User: A tryptophan on one of the target's strands marks this site. The target is a Mur ligase C-terminal domain-containing protein from Alphaproteobacteria, possibly just one domain of it.

Target sequence: MKNSLAVLACLSALGVDIMRSLPALARVSAPAGRGARTLFDTPDGPILLIDESYNANPASVRAALAAMATTPREAYPRRVAVLGDMLELGQAAADLHRGLKDAIDAAGVDLVLACGPQMRLLFDGLTPGQRGAWAETSLALVEALIDTVRPGDVVMIKGSLGTNMAPLLAALMARFRPARSGG

Starting nanobody: QVQLVESGGGLVQAGGSLRLSCAASRRTDSEYAMAWFRQAPGKEREFVAKITSRGGRTTYGDSVKGRFTISRDKGKNTVYLQMDSLKPEDTAVYYCAAQEGGYVTVSEEDFDYWGQGTQVTVSS

Here is the predicted structure of the unmutated complex.
């Protein structure tokens, strides 16, 4: 408690809007790619980014989906999952990617964007309403991501390190203004 | 199922213009990306242009960038290809194609529905 108050005081002294910093302060302890949360402040409402992009395996993807599902629908009516291939799964890879549909449904995910040949197997099994976009690579998915995300979205991004989800994060940062200024 | 019918092909002199139309049997604007491909005699089918199901973003093959424009008709099931500054190398059968929305690809094997094609011949 006292340490959090000291951080808020420092942010105020640097001219940072405390009200806009509260969600970012709550996420200060989460490392980049391991649950870091970024609030984008748009004229038409907020967008929440949950960065889970450090790596991925079936258990960690399921956990990230469940964590995203804890976001309140009142604040973020639409749940968008952005998934890249899970690598190094051997001969079980196809079934493990297809099997993520159960976790997507359980988490109440409204829309999926995906990249990579294994994630195409998941994407093909989604309902038409859940299909946002699929591309061969994260870079090829960027334009579709920017066109899809809108105010009211919570967006969770996850994939194996080798799938390189960073272009998607960079594109969101370039397109939308993070509520926390100065970076 | 979507049925696609191309029209507007013909003979045109180099430097001229032509507009192709593709009529779809049902609404495509929210569920399908639409594309044009072409095939010259003895060659593989080549990607020409695509318009997405969402946002209306367009993609062009390198050989036609700046000369060709793909568009959709508002409130209708029609896609157009406006072809300007035509060259003899543009001579081909032009095919309209559709893929279910969401797939970011221009490979012909990812398109599920195809028209019969319309011949465009550009004379020197």
């Amino acid at each position: 408690m006292k340490n959090s108050l000291a951080v808020l005081a420092c942010l105020s002294a640097l001219g940072v809007d405390i009200m806009r910093s509260l969600p970012a302060l709550a996420r200060v302890s989460a490392p980049a790619g391991r649950g870091a949360r970024t609030l984008f402040d748009t004229p038409d409402g907020p967008i929440l980014l949950i960065d889970e992009s450090y790596n991925a395996n079936p258990a960690s993807v399921r956990a990230a989906l469940a964590a995203m599902a804890t976001t309140p629908r009142e604040a973020y009516p639409r749940r968008v999952a952005v998934l890249g291939d899970m690598l190094e799964l051997g001969q079980a890879a196809a079934d493990l990617h297809r099997g993520l549909k159960d976790a997507i449904d359980a988490a109440g995910v409204d829309l999926v964007l995906a990249c990579g040949p294994q994630m195409r197997l998941l994407f093909d099994g989604l309902t038409p309403g859940q299909r946002g976009a699929w591309a061969e690579t994260s870079l090829a998915l960027v334009e579709a991501l920017i066109d899809t995300v809108r105010p009211g979205d919570v967006v969770m991004i996850k994939g194996s390190l080798g799938t390189n989800m960073a272009p998607l994060l960079a594109a969101l940062m370039a397109r939308f203004r993070p509520a926390r200024s100065g970076g | 199922q979507v049925q696609l019918v191309e029209s507007g092909g013909g003979l045109v002199q180099a430097g001229g213009s032509l507009r192709l139309s593709c009529a779809a049997s049902r609404r495509t604007d929210s569920e399908y990306a639409m594309a044009w491909f072409r095939q010259a005699p003895g060659k593989e089918r080549e990607f020409v242009a695509k318009i997405t199901s969402r946002g209306g973003r367009t993609t062009y093959g390198d050989s036609v960038k700046g000369r060709f424009t793909i568009s959709r008709d508002k409130g209708k099931n029609t896609v157009y290809l406006q072809m300007d500054s035509l060259k003899p190398e543009d001579t081909a059968v032009y095919y309209c194609a559709a893929q279910e929305g969401g797939y970011v690809t221009v490979s012909e094997e990812d398109f599920d529905y195809w028209g019969q094609g319309t011949q465009v011949t550009v004379s020197s």

How does the nanobody meet that tryptophan?

Expert: Its CDR3 loop pairs backbone to backbone with target Trp134, while CDR2 reaches target Glu143 and Asp147 on a helix. Numbering is sequential along each chain, with no antibody scheme. All structures and outcomes here are computed predictions, untested by experiment.

User: Each trial changes the parent, the best nanobody so far. What about glutamate 100 to threonine with aspartate 110 to glutamine, in CDR3?

Expert: Glu100 forms a salt bridge with target Arg131, and Asp110 with target Arg120. The predicted effect is strongly negative, and no reliable pose emerges. Losing both charge pairs probably matters, though their shares cannot be separated.

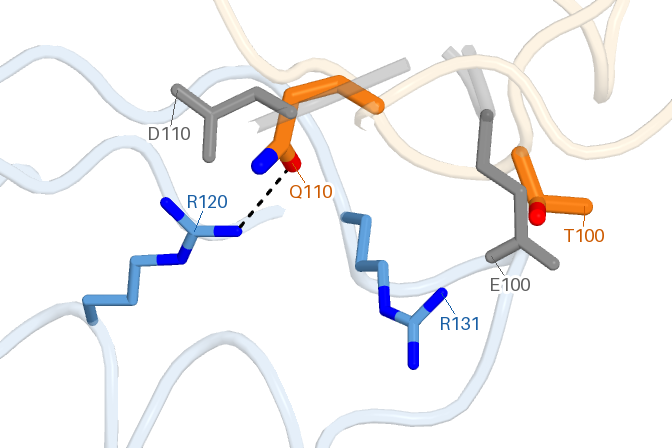
Aspartate 110 to glutamine and glutamate 100 to threonine near target Arg120 and Arg131, with old side chains gray, new ones orange and target residues blue. In every panel, a dashed line is a polar contact in that particular model; the text goes by what most predictions agree on, which may be fewer bonds.

User: And arginine 57 to glycine with valine 104 to phenylalanine?

Expert: Arg57, in CDR2, makes salt bridges with target Glu143 and Asp147. Val104, in CDR3, hydrogen-bonds to the backbone of target Trp134 and rests against it and Ala135. This variant ranks far lower and cannot be placed with confidence. Lost charge pairing, an oversized ring or both could be responsible.

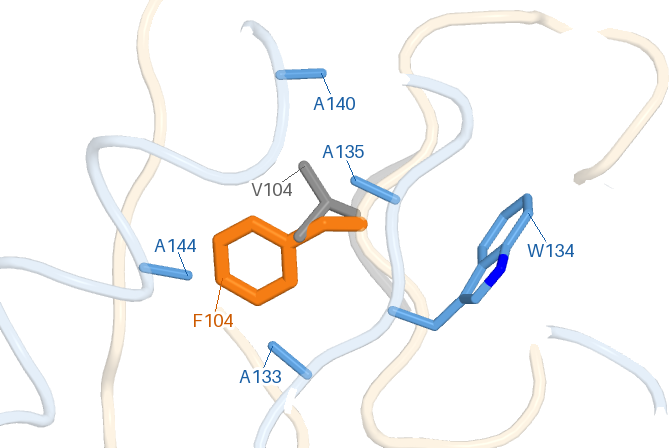
Valine 104 to phenylalanine near target Ala133, Trp134 and Ala135.

User: What about glycine 102 to glutamate with aspartate 112 to glutamate, in CDR3?

Expert: Gly102 shares a backbone hydrogen bond with target Trp134; Asp112 has no lasting contact. The pair is predicted to boost binding greatly and becomes the parent. Glu102 keeps that bond, adds another to target Gly132's backbone and lies against Ala133. Glu112 takes over the salt bridge to target Arg131 from Glu100. Binder Arg54 now touches target Leu111 and Thr148, though near the like-charged Arg78. Fuller strand pairing and a longer acidic reach may both help, but neither is isolated.

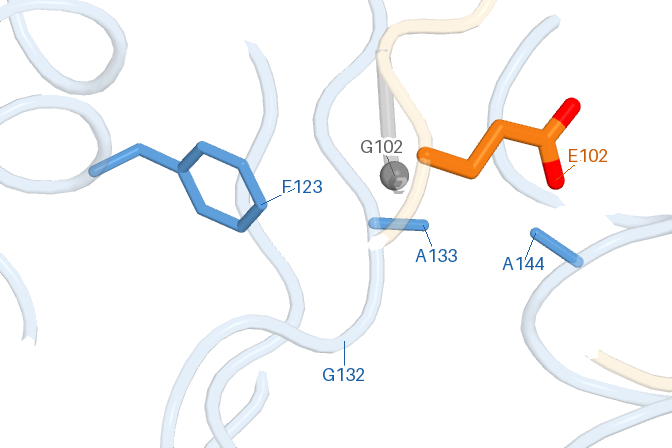
Glycine 102 to glutamate near target Phe123, Gly132 and Ala133.

User: What does glycine 55 to glutamate do in CDR2?

Expert: Gly55 only grazes target Asp147. The change is computed to be unfavorable. Glu55 contacts target Asp147 and hydrogen-bonds to Thr148, and a few contacts appear around target Pro128 to Arg131. However, binder Arg54 leaves target Leu111 and Thr148, and binder Arg57 loses its bridge to Glu143. An added acid beside this acidic helix seems to unsettle both arginines.

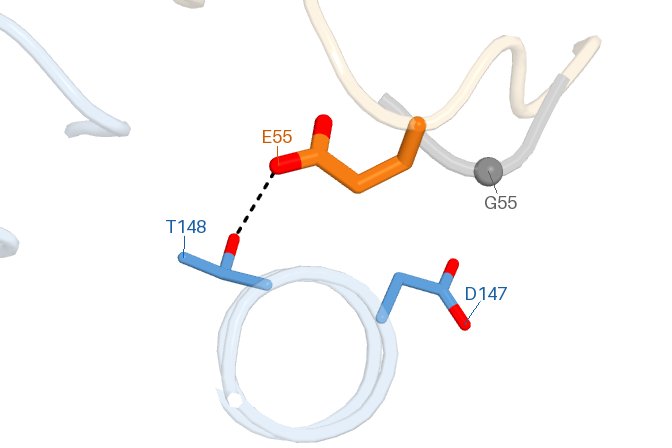
Glycine 55 to glutamate beside target Asp147 and Thr148.

User: How about aspartate 110 to isoleucine?

Expert: Asp110 pairs with target Arg120. The variant is expected to be a much weaker binder. Ile110 only brushes that arginine and cannot balance its charge. Binder Glu102 also loses its bond to target Gly132, and Glu100 replaces Glu112 at target Arg131, suggesting that the Asp110 bridge helps position the whole loop.

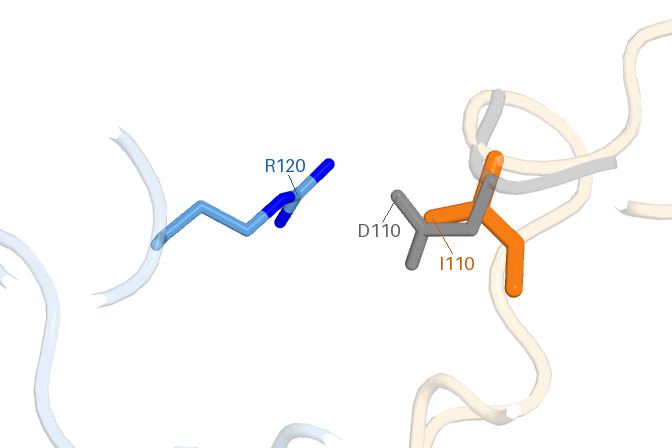
Aspartate 110 to isoleucine beside target Arg120.

User: Suppose we take arginine 54 to histidine with glutamate 102 to valine.

Expert: Arg54 lies against target Leu111 and Thr148 and hydrogen-bonds to Gly132's backbone. Glu102 pairs with the backbone of target Gly132 and Trp134. Together the changes rank far lower. His54 merely skims target Gly132 and Asp147. Val102 touches target Gly132 and Ala133 but keeps only the Trp134 bond. Both hydrogen bonds to Gly132 disappear, which may explain the drop.

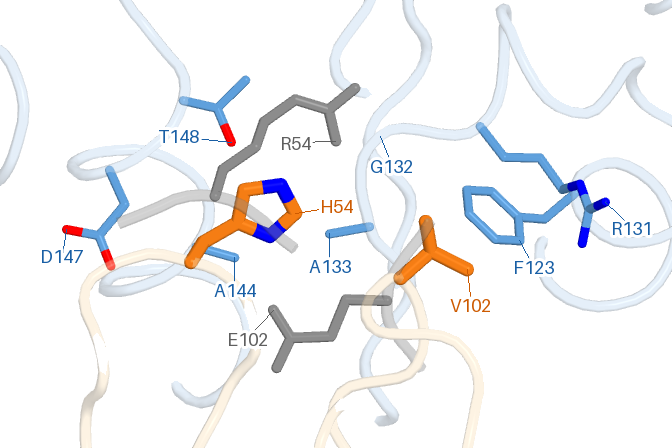
Glutamate 102 to valine and arginine 54 to histidine near target Gly132, Ala133, Asp147 and Thr148.

User: And arginine 54 to threonine alone?

Expert: Besides those contacts, Arg54 sits close to target Arg78, a possible repulsion. The predicted effect is negative. Thr54 settles against target Asp147 and Thr148, and binder Arg57 gains contact with Ala144, but target Leu111 and Gly132 are no longer reached. Arginine's length apparently outweighs its awkward charge.

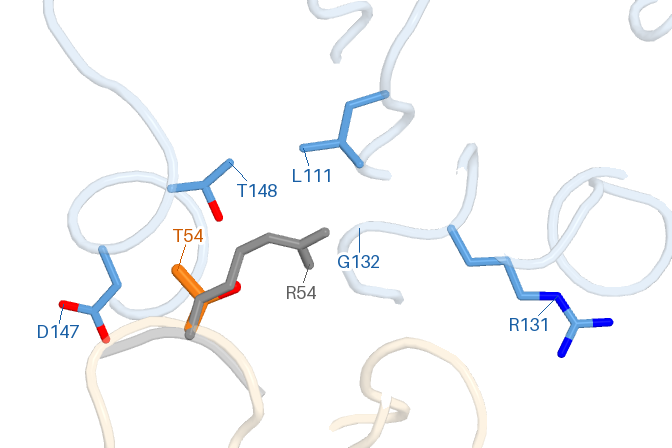
Arginine 54 to threonine among target Leu111, Gly132, Asp147 and Thr148.

User: What about glutamate 102 to isoleucine with tyrosine 103 to aspartate?

Expert: Glu102 makes its two backbone bonds. Tyr103, also in CDR3, nestles against target Arg120, Phe123 and Trp134 and hydrogen-bonds to Asp124. The pair is computed to be highly unfavorable, leaving no dependable pose. Aspartate would remove the ring and bring negative charge near target Asp124, although isoleucine may contribute too.

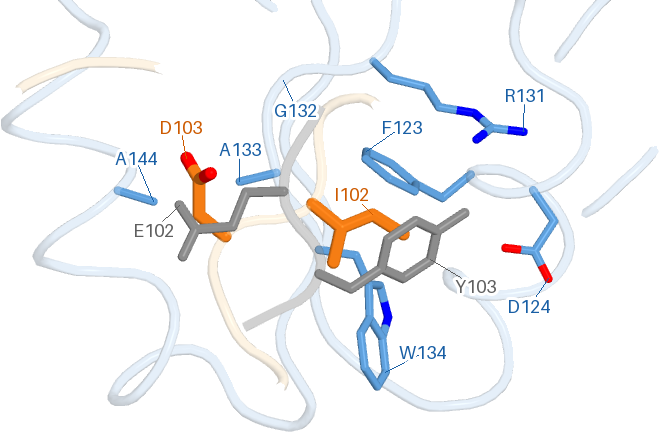
Tyrosine 103 to aspartate and glutamate 102 to isoleucine, overlaid on the parent's pose near target Phe123, Asp124, Gly132 and Trp134.

User: How does threonine 105 to glutamate fare in CDR3?

Expert: Thr105 leans on target Trp134. The variant ranks higher and becomes the parent. Glu105 reaches along the strand to target Ala135 and Glu136, hydrogen-bonding to the latter's backbone. That bond plausibly outweighs the repulsion between the two glutamates.

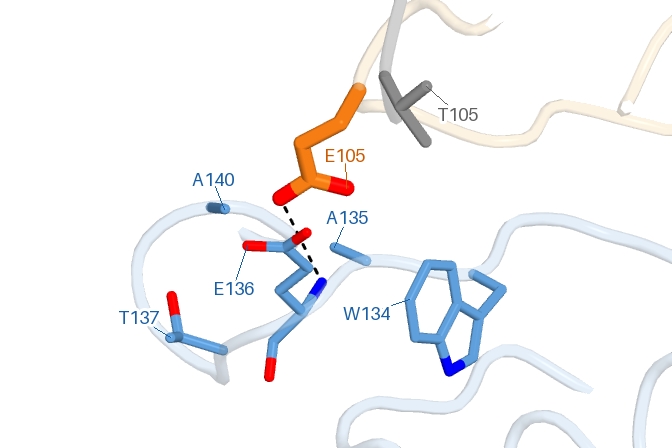
Threonine 105 to glutamate beside target Trp134, Ala135 and Glu136.

User: And glutamate 31 to serine with glutamate 102 to tyrosine?

Expert: Glu31, in CDR1, hardly meets target Gly129, while Glu102 pairs with target Gly132 and Trp134. The changes are predicted to diminish binding sharply. Ser31 has no stable contact. Tyr102 touches target Ala133 and Ala144 and keeps the Trp134 bond but loses the Gly132 one, and binder Arg54 leaves target Leu111 and Thr148. The ring may displace its neighbors, though serine's part is unresolved.

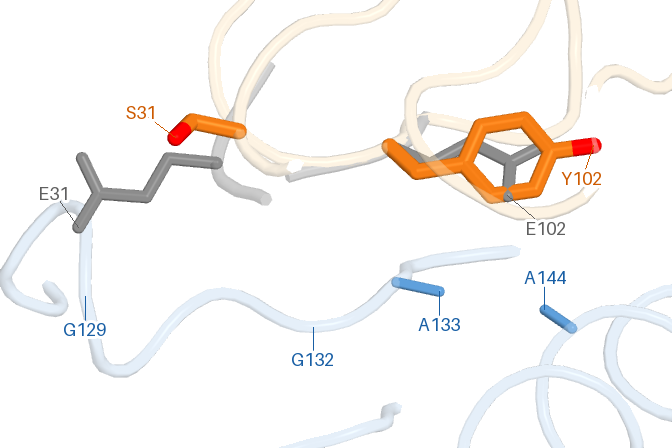
Glutamate 102 to tyrosine and glutamate 31 to serine near target Gly129, Gly132, Ala133 and Ala144.

User: What happens with tyrosine 103 to proline?

Expert: Tyr103 contacts target Arg120, Phe123, Asp124 and Trp134. This single change ranks far lower, with no trustworthy pose. Proline lacks the aromatic ring and hydroxyl, and may also distort the backbone that pairs with the target strand.

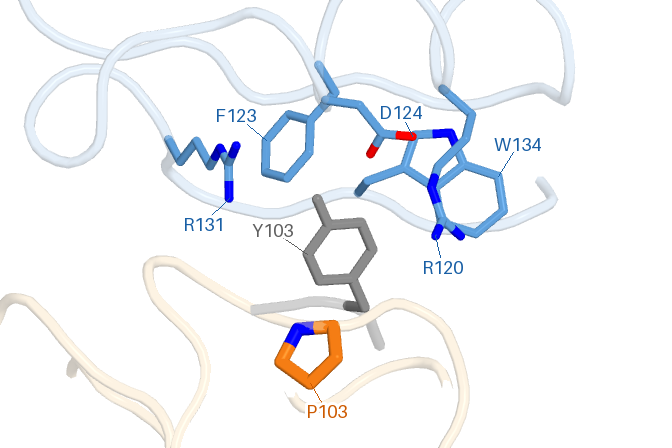
Tyrosine 103 to proline, overlaid on the parent's pose near target Arg120, Phe123, Asp124 and Trp134.

User: What about arginine 57 to asparagine with glutamate 105 to histidine?

Expert: Arg57 bridges to target Glu143 and Asp147 and bonds to Glu143's backbone; Glu105 bonds to target Glu136's backbone. The predicted effect is strongly negative. Asn57 manages only a hydrogen bond to target Asp147, and His105 makes glancing contact with target Trp134 and Glu136. The lost salt bridges and the lost bond at 105 could both contribute.

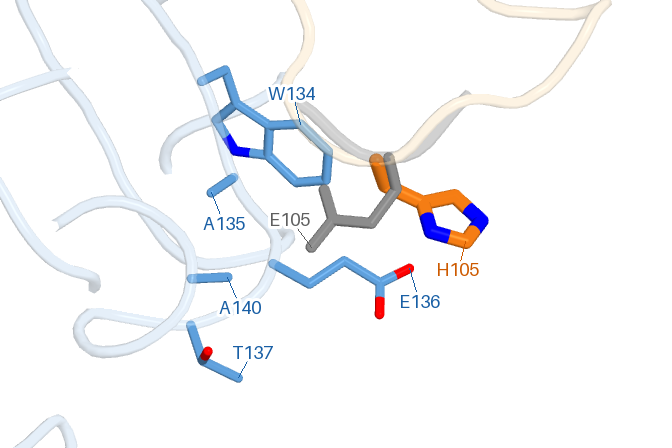
Glutamate 105 to histidine near target Trp134, Ala135 and Glu136.

User: And tyrosine 103 to aspartate with glutamate 105 to valine?

Expert: Tyr103 sits against target Phe123 and Trp134, and Glu105 against target Ala135 and Glu136. A much weaker binder is expected, and its placement is uncertain. Every variant lacking Tyr103 has this problem, which points to the missing tyrosine, although valine's side chain also cannot hydrogen-bond.

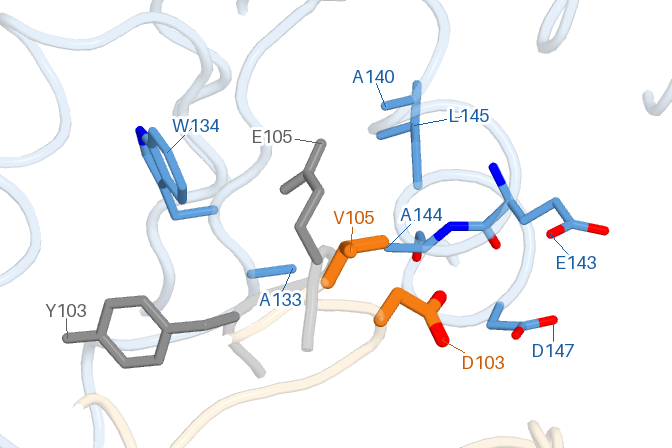
Glutamate 105 to valine and tyrosine 103 to aspartate, overlaid on the parent's pose near target Ala133, Trp134 and Ala140.

User: What does glutamate 105 to asparagine do by itself?

Expert: Glu105 touches target Ala135 and bonds to Glu136's backbone, despite their matching charges. The change is computed to be unfavorable. Asn105 still touches and hydrogen-bonds to target Glu136 but loses Ala135. Reach and backbone bonding seem to matter more than relieving the repulsion.

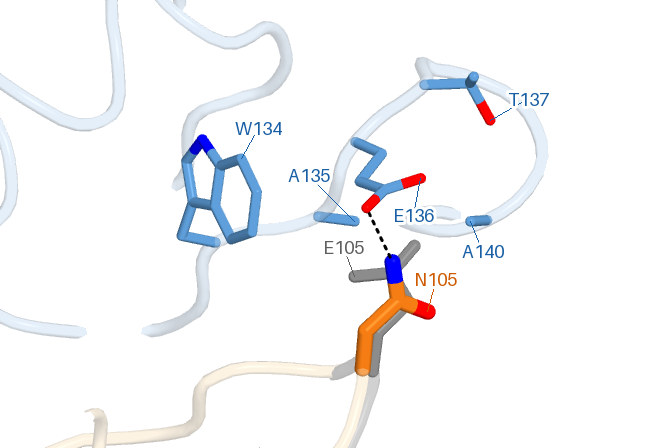
Glutamate 105 to asparagine near target Ala135, Glu136 and Thr137.

User: How about glutamate 31 to arginine with glutamate 100 to valine?

Expert: Glu31 just skirts target Gly129. In this parent, Glu100 touches target Pro128 and again bridges to Arg131. The pair is predicted to boost binding and is carried forward. Arg31 lies against target Pro128, and Val100 against both Pro128 and Arg131. Nonpolar contact around the proline may more than repay the lost bridge, but neither change can be credited alone.

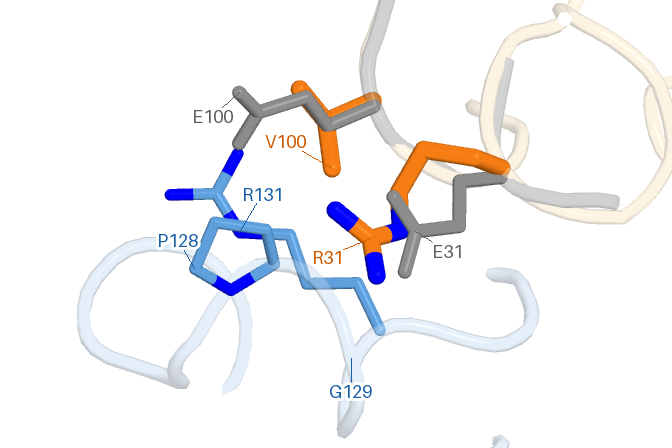
Glutamate 100 to valine and glutamate 31 to arginine near target Pro128, Gly129 and Arg131.

User: Which design is best overall?

Expert: That one, which ranks far higher than the start and has a confidently predicted interface. It carries Arg31, Val100, Glu102, Glu105 and Glu112.

Final sequence: QVQLVESGGGLVQAGGSLRLSCAASRRTDSRYAMAWFRQAPGKEREFVAKITSRGGRTTYGDSVKGRFTISRDKGKNTVYLQMDSLKPEDTAVYYCAAQVGEYVEVSEEDFEYWGQGTQVTVSS

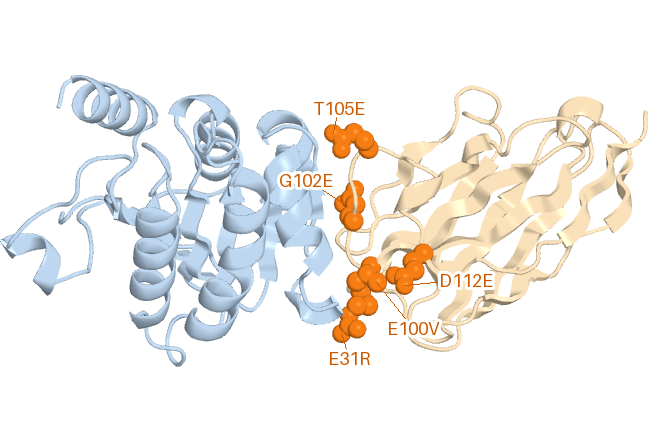
The whole final complex, with the target pale blue, the binder pale orange and side chains that differ from the start as orange spheres.

User: What does this target want from a binder?

Expert: The predictions favor a CDR3 that pairs with the target strand, using the backbones of Glu102 and Val104 at target Gly132 and Trp134. Between them, Tyr103 supplies a ring for target Phe123 and Trp134 and a hydroxyl for Asp124. Binder position 110 needs an acid facing target Arg120, and 105 suits a long glutamate reaching target Glu136's backbone.

In CDR2, they favor Arg54 for its reach to target Leu111 and, on evidence from paired changes, Arg57 for target Glu143 and Asp147. Arg31 and Val100 together suit target Pro128, and a salt bridge to Arg131 appears dispensable.

They disfavor replacing binder Tyr103 or Asp110, shortening 54 or 105, and adding an acid at 55. Branched or aromatic residues at 102 and phenylalanine at 104 also look risky, though each appears only alongside another change.